A site made of an exposed strand edge and a neighbouring helix poses a mixed chemical problem: a binder must satisfy backbone hydrogen bonds and cover nonpolar side chains while accommodating the charges among them. Here the site belonged to an acyl-CoA thioesterase from Nocardioides sp. All structures and binding effects below were computed by a structure prediction model, and none was measured at the bench.

Target sequence: MNDPDPTGRVRPGSARPASYSRVSLAEIARLPQANVHGTLHGGEILKMADSAAGVASRRHCGMTTVTRAIEGASFEVPVEVGSLVYATASVVSTGRTSIRVSVLIENEPLSTPTPGERTRVAEVVFVMVAIGEDGRPVPVPGLAEEPDQPVGESAPTS

Starting minibinder, 65 residues: GVKFSYKSKLSGTTYRFKFPGSSEELLEMLESFLESSKKKGEDKAFIEDWEEVVEAFKKWAEENQ

Computed backbone of the complex, before any changes:
């Protein structure tokens, strides 16, 4: 297994695994973002997801990216004001100039007796396109398999 | 809840939404995201595509009241 450089970056143009660019943003759902029922507006959820996809895609390719499309959005439950909301963005595929990013939205109600438990709220798939300084699409690195991870040394003894 | 699927005439992209709330709530979400995207100066082709999706959803919702 190769030692990563101190910055964790690979050479431009090299394929990169999803873990290289994975990002999780966290935010508390606040009253200005709430609807009349005391839950977070769905548009705020999409904005957060789009931001997370923007970060992940920029990390993946090292270039400016723009949202080209949203291929799917599946919402399960509303987010209550006062919940901690997570948006976790992972690259799931690449084309020549495009990066597909899946964003999982979860909430952690802060008033729950089981702190740290998350409920799946939504899953949104973004298609991002890398653009050069002239605004034209540019090639992106491919998606690599995750590096091997040693498992047996810390495996459960049960 | 609402399940809505639409293939954009402009891009050919298929947009799929599964949403537990009302049609009015989903419309609010789509319109709010459109407004935010315009304000950020998002890609023009995406904005036009999303505008088509919003209009298609409005029409679909009226037919499925």
């Amino acid at each position: 297994m190769n030692d990563p450089d101190p910055t964790g970056r690979v050479r431009p143009g090299s394929a990169r695994p999803a873990s290289y660019s994975r990002v999780s943003l966290a935010e508390i759902a606040r009253l200005p973002q709430a609807n009349v029922h005391g839950t977070l507006h769905g548009g705020e959820i999409l904005k957060m997801a789009d931001s997370a996809a923007g970060v992940a895609s920029r990390r993946h390719c090292g270039m400016t990216t723009v949202t080209r499309a949203i291929e799917g959005a599946s919402f399960e439950v509303p987010v209550e004001v006062g919940s901690l909301v997570y948006a976790t963005a992972s690259v799931v595929s690449t084309g020549r100039t495009s990066i597909r990013v899946s964003v999982l939205i979860e909430n952690e109600p802060l008033s729950t007796p089981t702190p740290g438990e998350r409920t799946r709220v939504a899953e949104v798939v973004f298609v991002m396109v890398a653009i050069g300084e002239d605004g034209r699409p540019v090639p992106v690195p491919g998606l690599a398999e995750e590096p091997d991870q040693p498992v047996g040394e810390s495996a459960p003894t049960s | 809840g609402v399940k809505f699927s639409y293939k954009s005439k402009l891009s050919g992209t298929t947009y799929r939404f599964k949403f537990p709330g009302s049609s009015e709530e989903l419309l609010e979400m789509l319109e709010s995201f459109l407004e935010s995207s315009k304000k950020k100066g998002e890609d023009k082709a995406f904005i036009e595509d999303w505008e088509e999706v919003v209009e298609a959803f409005k029409k679909w919702a009226e037919e499925n009241q």

Target residues are labelled as such; all others are the binder's. The binder's second strand paired with target Ala73 and Phe75, and its two helices lay against the adjacent surface. Each variant was made from, and compared with, the baseline, meaning the best design so far.

The first variant swapped Ala45 to Asp and Trp50 to Phe in the second helix. Ala45 had grazed target Arg68, and Trp50 had rested on target Leu46 and Ile70. Predicted affinity rose, and this became the baseline. Asp45 made no steady contact and Phe50 kept only target Ile70, but the second strand gained packing against target Ala69 and a backbone hydrogen bond to target Glu71, suggesting closer seating.

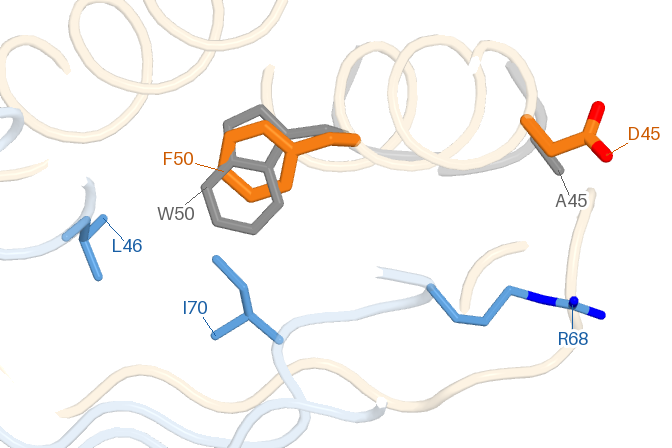
Trp50 to Phe and Ala45 to Asp, with old side chains gray, new ones orange, and target Leu46, Arg68 and Ile70 blue. Dashes in these pictures mark polar contacts in a single prediction; the text goes by what most predictions agree on, which may be fewer bonds.

Next came Arg16 to Gln, in the strand pairing with target Glu71 and Ala73, and Glu42 to Asn, in a loop near the like-charged target Asp50. Predicted affinity was essentially unchanged, so the baseline stayed. The pairing survived, as backbone bonds often do when side chains change, and removing the repulsion brought no evident net gain.

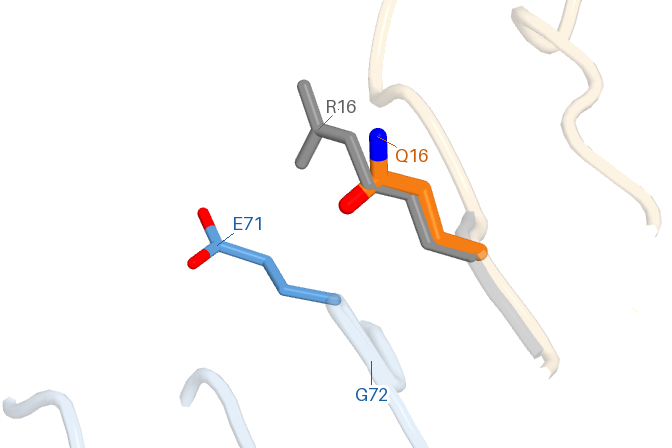
Arg16 to Gln beside target Glu71 and Gly72.

Arg16 to Met was combined with Phe33 to Leu in the first helix, where the ring had touched target Leu46, Lys47, Asp50 and Ile70. The predicted effect was strongly negative. Met16 preserved the pairing, but Leu33 reached only target Leu46, making lost packing the likelier cause.

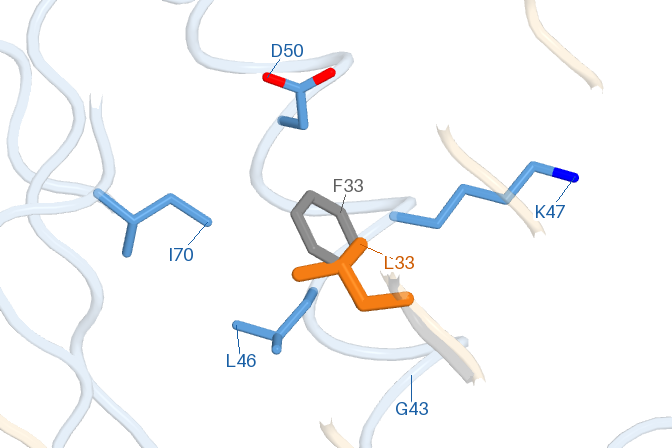
Phe33 to Leu among target Leu46, Lys47, Asp50 and Ile70.

Another variant carried Arg16 to Asn, Asp43 to Gln and Phe46 to Leu. Loop residue Asp43 had touched target Val66, while Phe46, in the second helix, had spanned target Thr67 through Ile70. Predicted affinity fell sharply. The first two positions kept their contacts, whereas Leu46 retained only target Thr67, probably lacking the ring's reach.

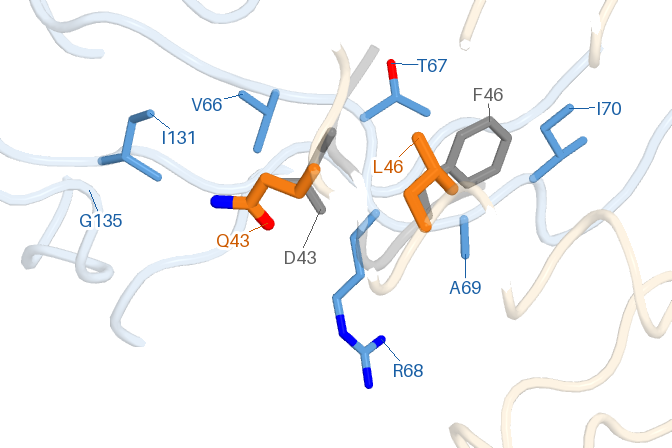
Phe46 to Leu and Asp43 to Gln along target Val66 through Ile70.

Glu42 to Tyr, near target Asp50, was paired with Phe46 to Val over that same target strand. The predicted effect was severely negative. The binder could not be placed reliably, so no new contacts could be interpreted.

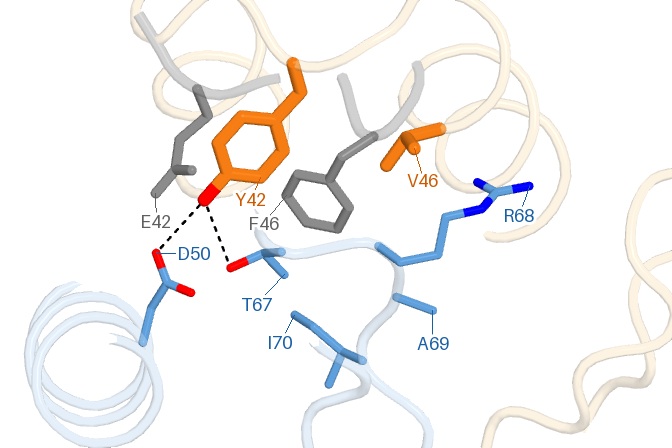
Phe46 to Val and Glu42 to Tyr with target Asp50 and Thr67 through Ile70.

Lys18 to Phe accompanied Phe33 to Glu. Lys18 had paired with target Ala73 and Phe75 and touched target Ser74. Predicted affinity fell steeply, and the binding position became uncertain. A carboxylate between nonpolar groups and target Asp50 was plausibly unfavorable, though neither swap was isolated.

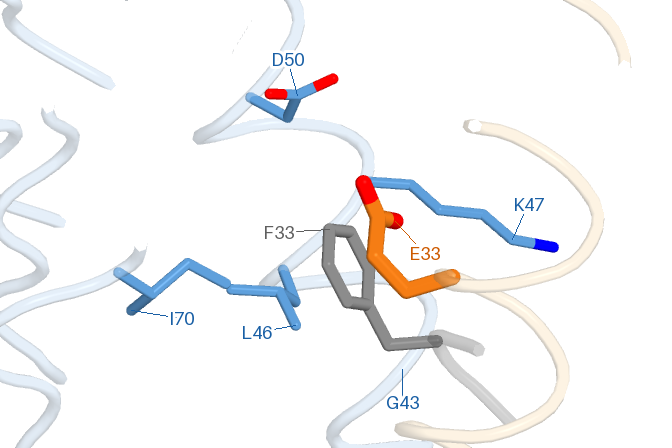
Phe33 to Glu with target Leu46, Lys47, Asp50 and Ile70.

In the first helix, Leu30 to Asn and Ser36 to Ala replaced residues that had brushed target Leu46 and Lys47, respectively. The predicted effect was neutral, and neither swap was kept. Both contacts stayed marginal, consistent with peripheral positions.

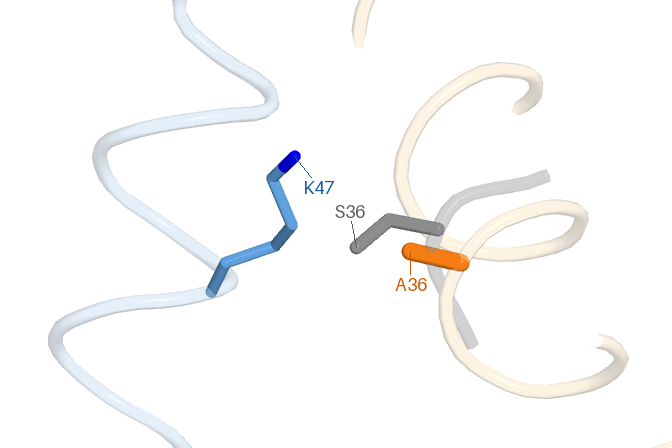
Ser36 to Ala beside target Lys47.

Tyr15 to Val, Glu28 to Ile and Phe46 to Tyr came together. Tyr15 had covered target Ala69 and Ile70, as had Phe46, while Glu28 lacked a steady partner. Predicted affinity fell. Tyr46 retained the ring's contacts, but Val15 only skimmed the target and Asp43 left target Val66. Reduced cover may explain the result, although the added hydroxyl could also have contributed.

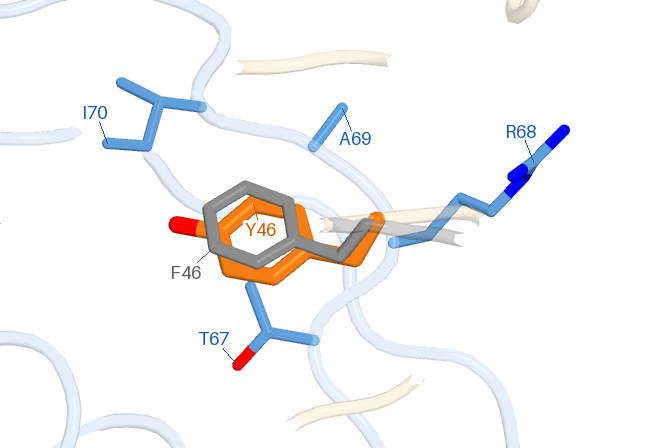
Phe46 to Tyr against target Thr67 through Ile70.

Phe33 to Tyr and Phe46 to Met altered two rings that had both met target Ile70. The predicted effect was negative. Tyr33 hydrogen-bonded to target Asp50, but Lys40 lost its salt bridge to that residue, and Met46 missed target Ala69 and Ile70. The new polar contacts apparently did not repay these losses.

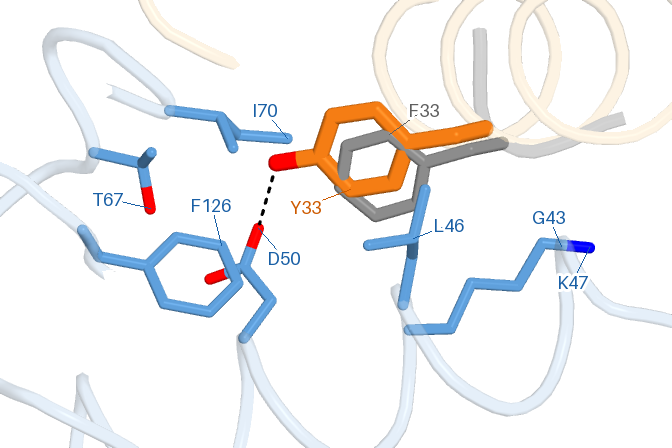
Phe33 to Tyr near target Leu46, Lys47, Asp50 and Ile70.

Phe17 to Glu and Pro20 to Gln replaced residues lying against target Ala73 and Phe75, respectively. Predicted affinity fell. Glu17 still touched the target and Gln20 added a backbone bond to target Phe75, although Tyr15 lost target Ala69. The contacts gave no clear explanation; placing a charge against nonpolar groups may have been costly.

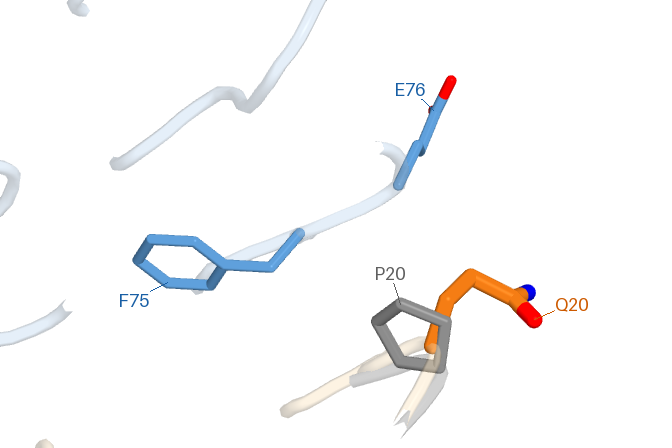
Pro20 to Gln beside target Phe75 and Glu76.

Thr14 to Lys, at a faint contact with target Glu71, was joined by Phe33 to Met, between the target's helix and strand. A large fall in predicted affinity followed. Both new residues kept the old partners, so contacts alone did not explain it. A flexible chain may have filled the space less well than a rigid ring.

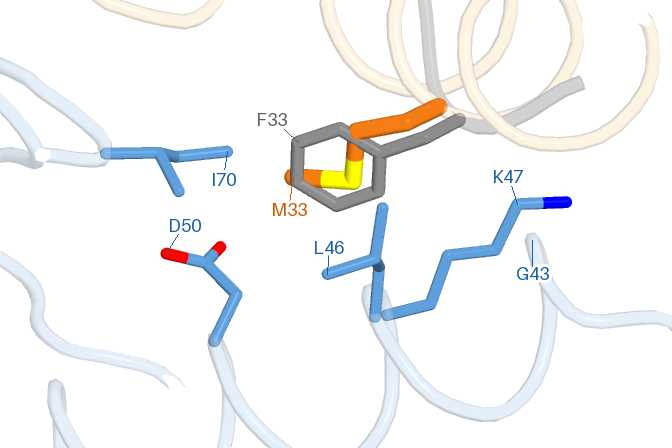
Phe33 to Met among target Leu46, Lys47, Asp50 and Ile70.

Phe17 to Asn and Asp43 to Glu changed residues touching target Ala73 and Val66, respectively. The predicted effect was strongly negative. Glu43 held its contact, but Asn17 scarcely reached the target, suggesting that position 17 needed nonpolar bulk, perhaps partly for the binder's own fold.

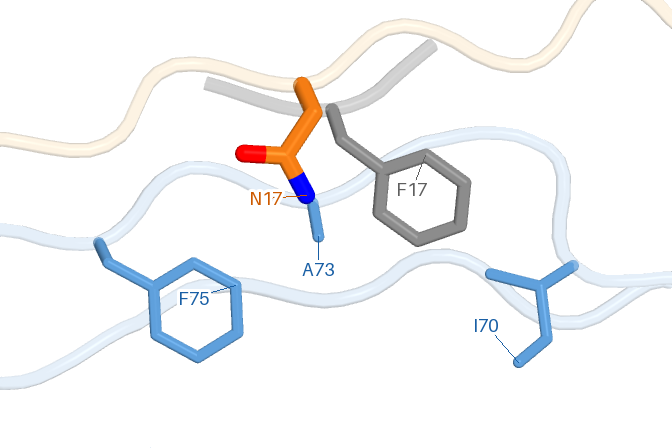
Phe17 to Asn with target Ile70, Ala73 and Phe75.

Ser36 to Gln, at the fringe of target Lys47, came with Phe46 to Thr, over target Thr67 through Ile70. Predicted affinity fell greatly. Gln36 settled against target Lys47, and Thr46 hydrogen-bonded to the target backbone but lost target Ala69 and Ile70. Polar bonds seemed a poor substitute for the ring's surface.

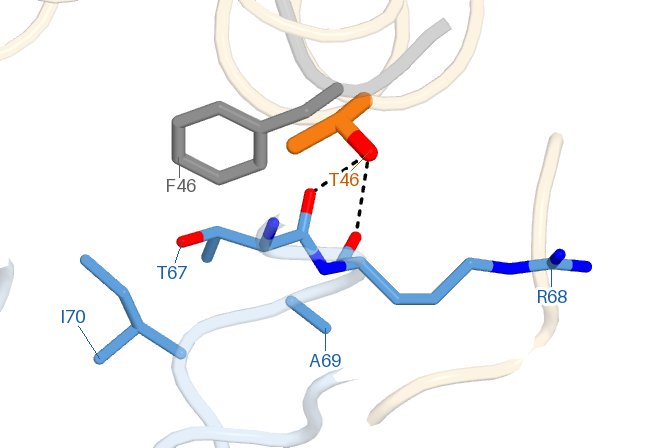
Phe46 to Thr along target Thr67 through Ile70.

Phe19 to Gln and Ser36 to Glu replaced a ring resting on target Phe75 and the light contact with target Lys47. The predicted effect was heavily negative. Gln19 kept its partner, and Glu36 formed a salt bridge with target Lys47 but approached the like-charged target Glu44, while Lys40 lost its own bridge. Either the disturbed charge network or the missing ring could have been responsible.

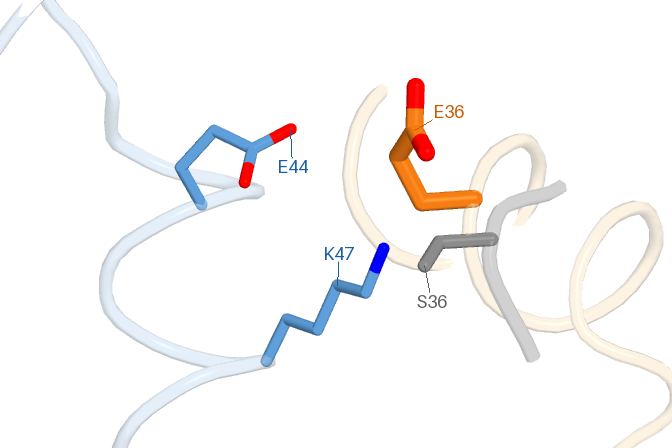
Ser36 to Glu with target Glu44 and Lys47.

Leu30 to Ile, Phe33 to Trp and Phe50 to Val reshaped the group covering target Leu46 and Ile70. Predicted affinity fell sharply. Trp33 kept those two partners but lost target Lys47 and Asp50, Ile30 and Val50 made no lasting contact, and Phe46 slipped off target Ile70. Shape appeared to matter beyond hydrophobicity alone.

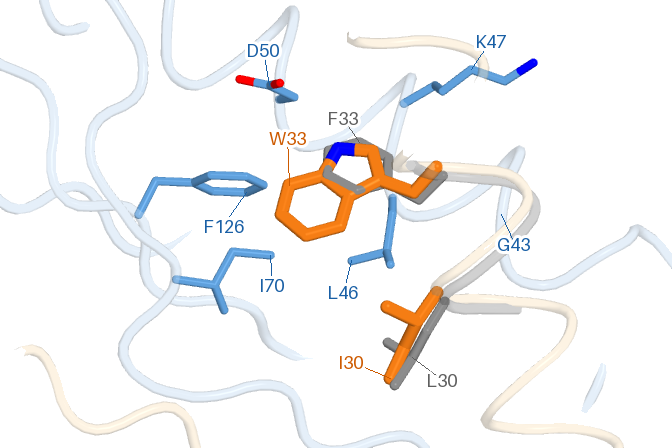
Phe33 to Trp and Leu30 to Ile near target Leu46, Lys47, Asp50 and Ile70.

Pro20 to Asn, beside target Phe75, was combined with Phe46 to Thr, over the target strand. The predicted effect was strongly negative. Asn20 gained hydrogen bonds to target Phe75 and Glu76, but Thr46 touched only target Arg68, a loss that probably dominated.

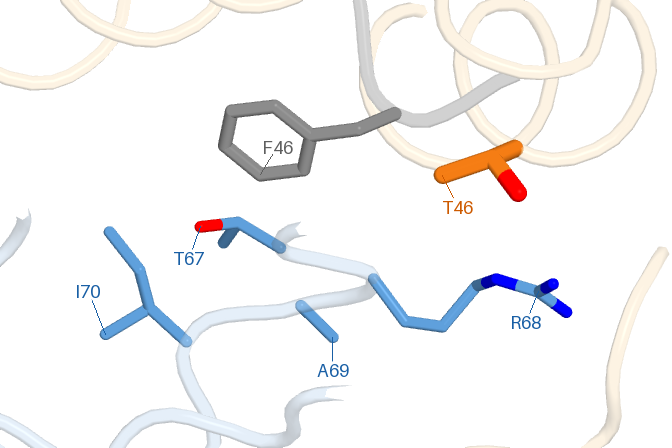
Phe46 to Thr beside target Thr67, Arg68, Ala69 and Ile70.

Ser8 to Ala changed a first-strand residue with no steady target contact, and Asp43 to Asn changed the neighbour of target Val66. The predicted effect was positive, and both swaps entered the baseline. Asn43 kept its contact, Glu42 hydrogen-bonded to target Thr67, and Asp49 formed a salt bridge with target Arg68. A less acidic loop may have seated better, though Ala8 could have helped the fold.

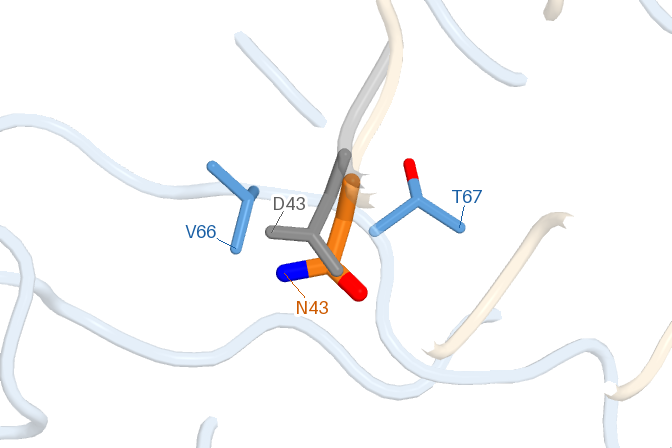
Asp43 to Asn beside target Val66 and Thr67.

Met29 to Leu, in the first helix against target Gly42, Leu46 and Phe75, accompanied Phe46 to Gln. Predicted affinity fell steeply. Leu29 kept those partners, whereas Gln46 lost target Ala69 and Ile70, and the newly gained Glu42 and Asp49 bonds disappeared. Removing the ring was again the likelier cause.

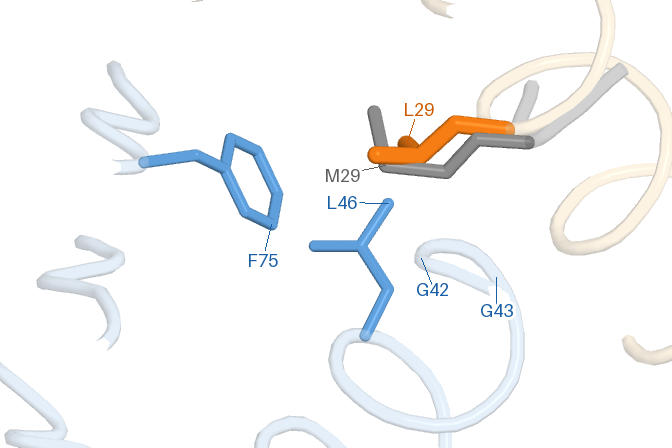
Met29 to Leu among target Gly42, Gly43, Leu46 and Phe75.

Thr13 to His, Leu26 to Met and Glu42 to Ala were made together. Thr13 had touched target Ala69, Leu26 had no steady partner, and Glu42 had bonded to target Thr67 while lying near target Asp50. Predicted affinity rose, and all three swaps were kept. His13 still met target Ala69, while Met26 and Ala42 made no stable contact. Relief of repulsion may have helped, but the earlier neutral variant containing Asn42 left the cause uncertain.

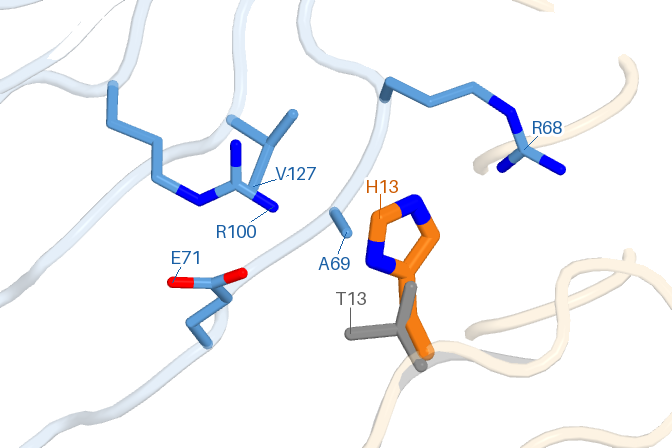
Thr13 to His near target Arg68, Ala69 and Glu71.

This variant was the best overall, with predicted affinity far above that of the start. It carried Ser8 to Ala, Thr13 to His, Leu26 to Met, Glu42 to Ala, Asp43 to Asn, Ala45 to Asp and Trp50 to Phe.

Final sequence: GVKFSYKAKLSGHTYRFKFPGSSEEMLEMLESFLESSKKKGANKDFIEDFEEVVEAFKKWAEENQ

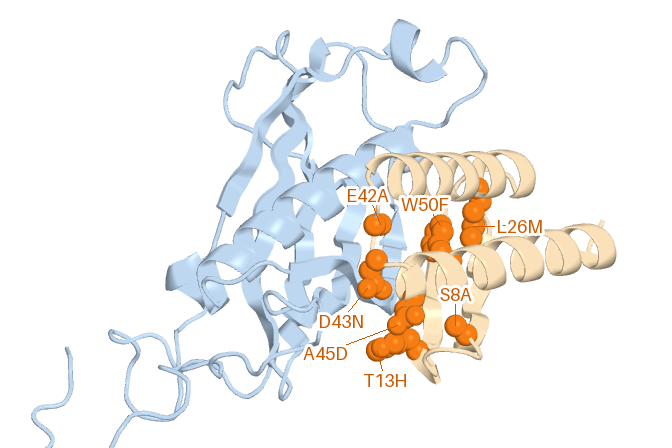
The final complex, with the target pale blue, the binder pale orange and side chains that differ from the start as orange spheres.

Overall, the predictions favored a strand pairing through the backbone at positions 16 and 18 with target Glu71, Ala73 and Phe75, flanked by aromatic residues at 15, 17 and 19. From the helices, they favored phenylalanine at 33, bridging the target's helix and target Ile70, and at 46, covering target Thr67 through Ile70. Every variant replacing either ring lowered predicted affinity, although each also carried other swaps. Met29 and Phe50 supplied further nonpolar cover, and Lys40 and Asp49 complemented target Asp50 and Arg68.

In the loop, the predictions favored designs with uncharged residues at 42 and 43. They disfavored shrinking or enlarging the rings at 33 and 46, placing polar side chains at 17 or 19, bringing an acid near target Glu44, and trading well-fitted nonpolar packing for extra hydrogen bonds.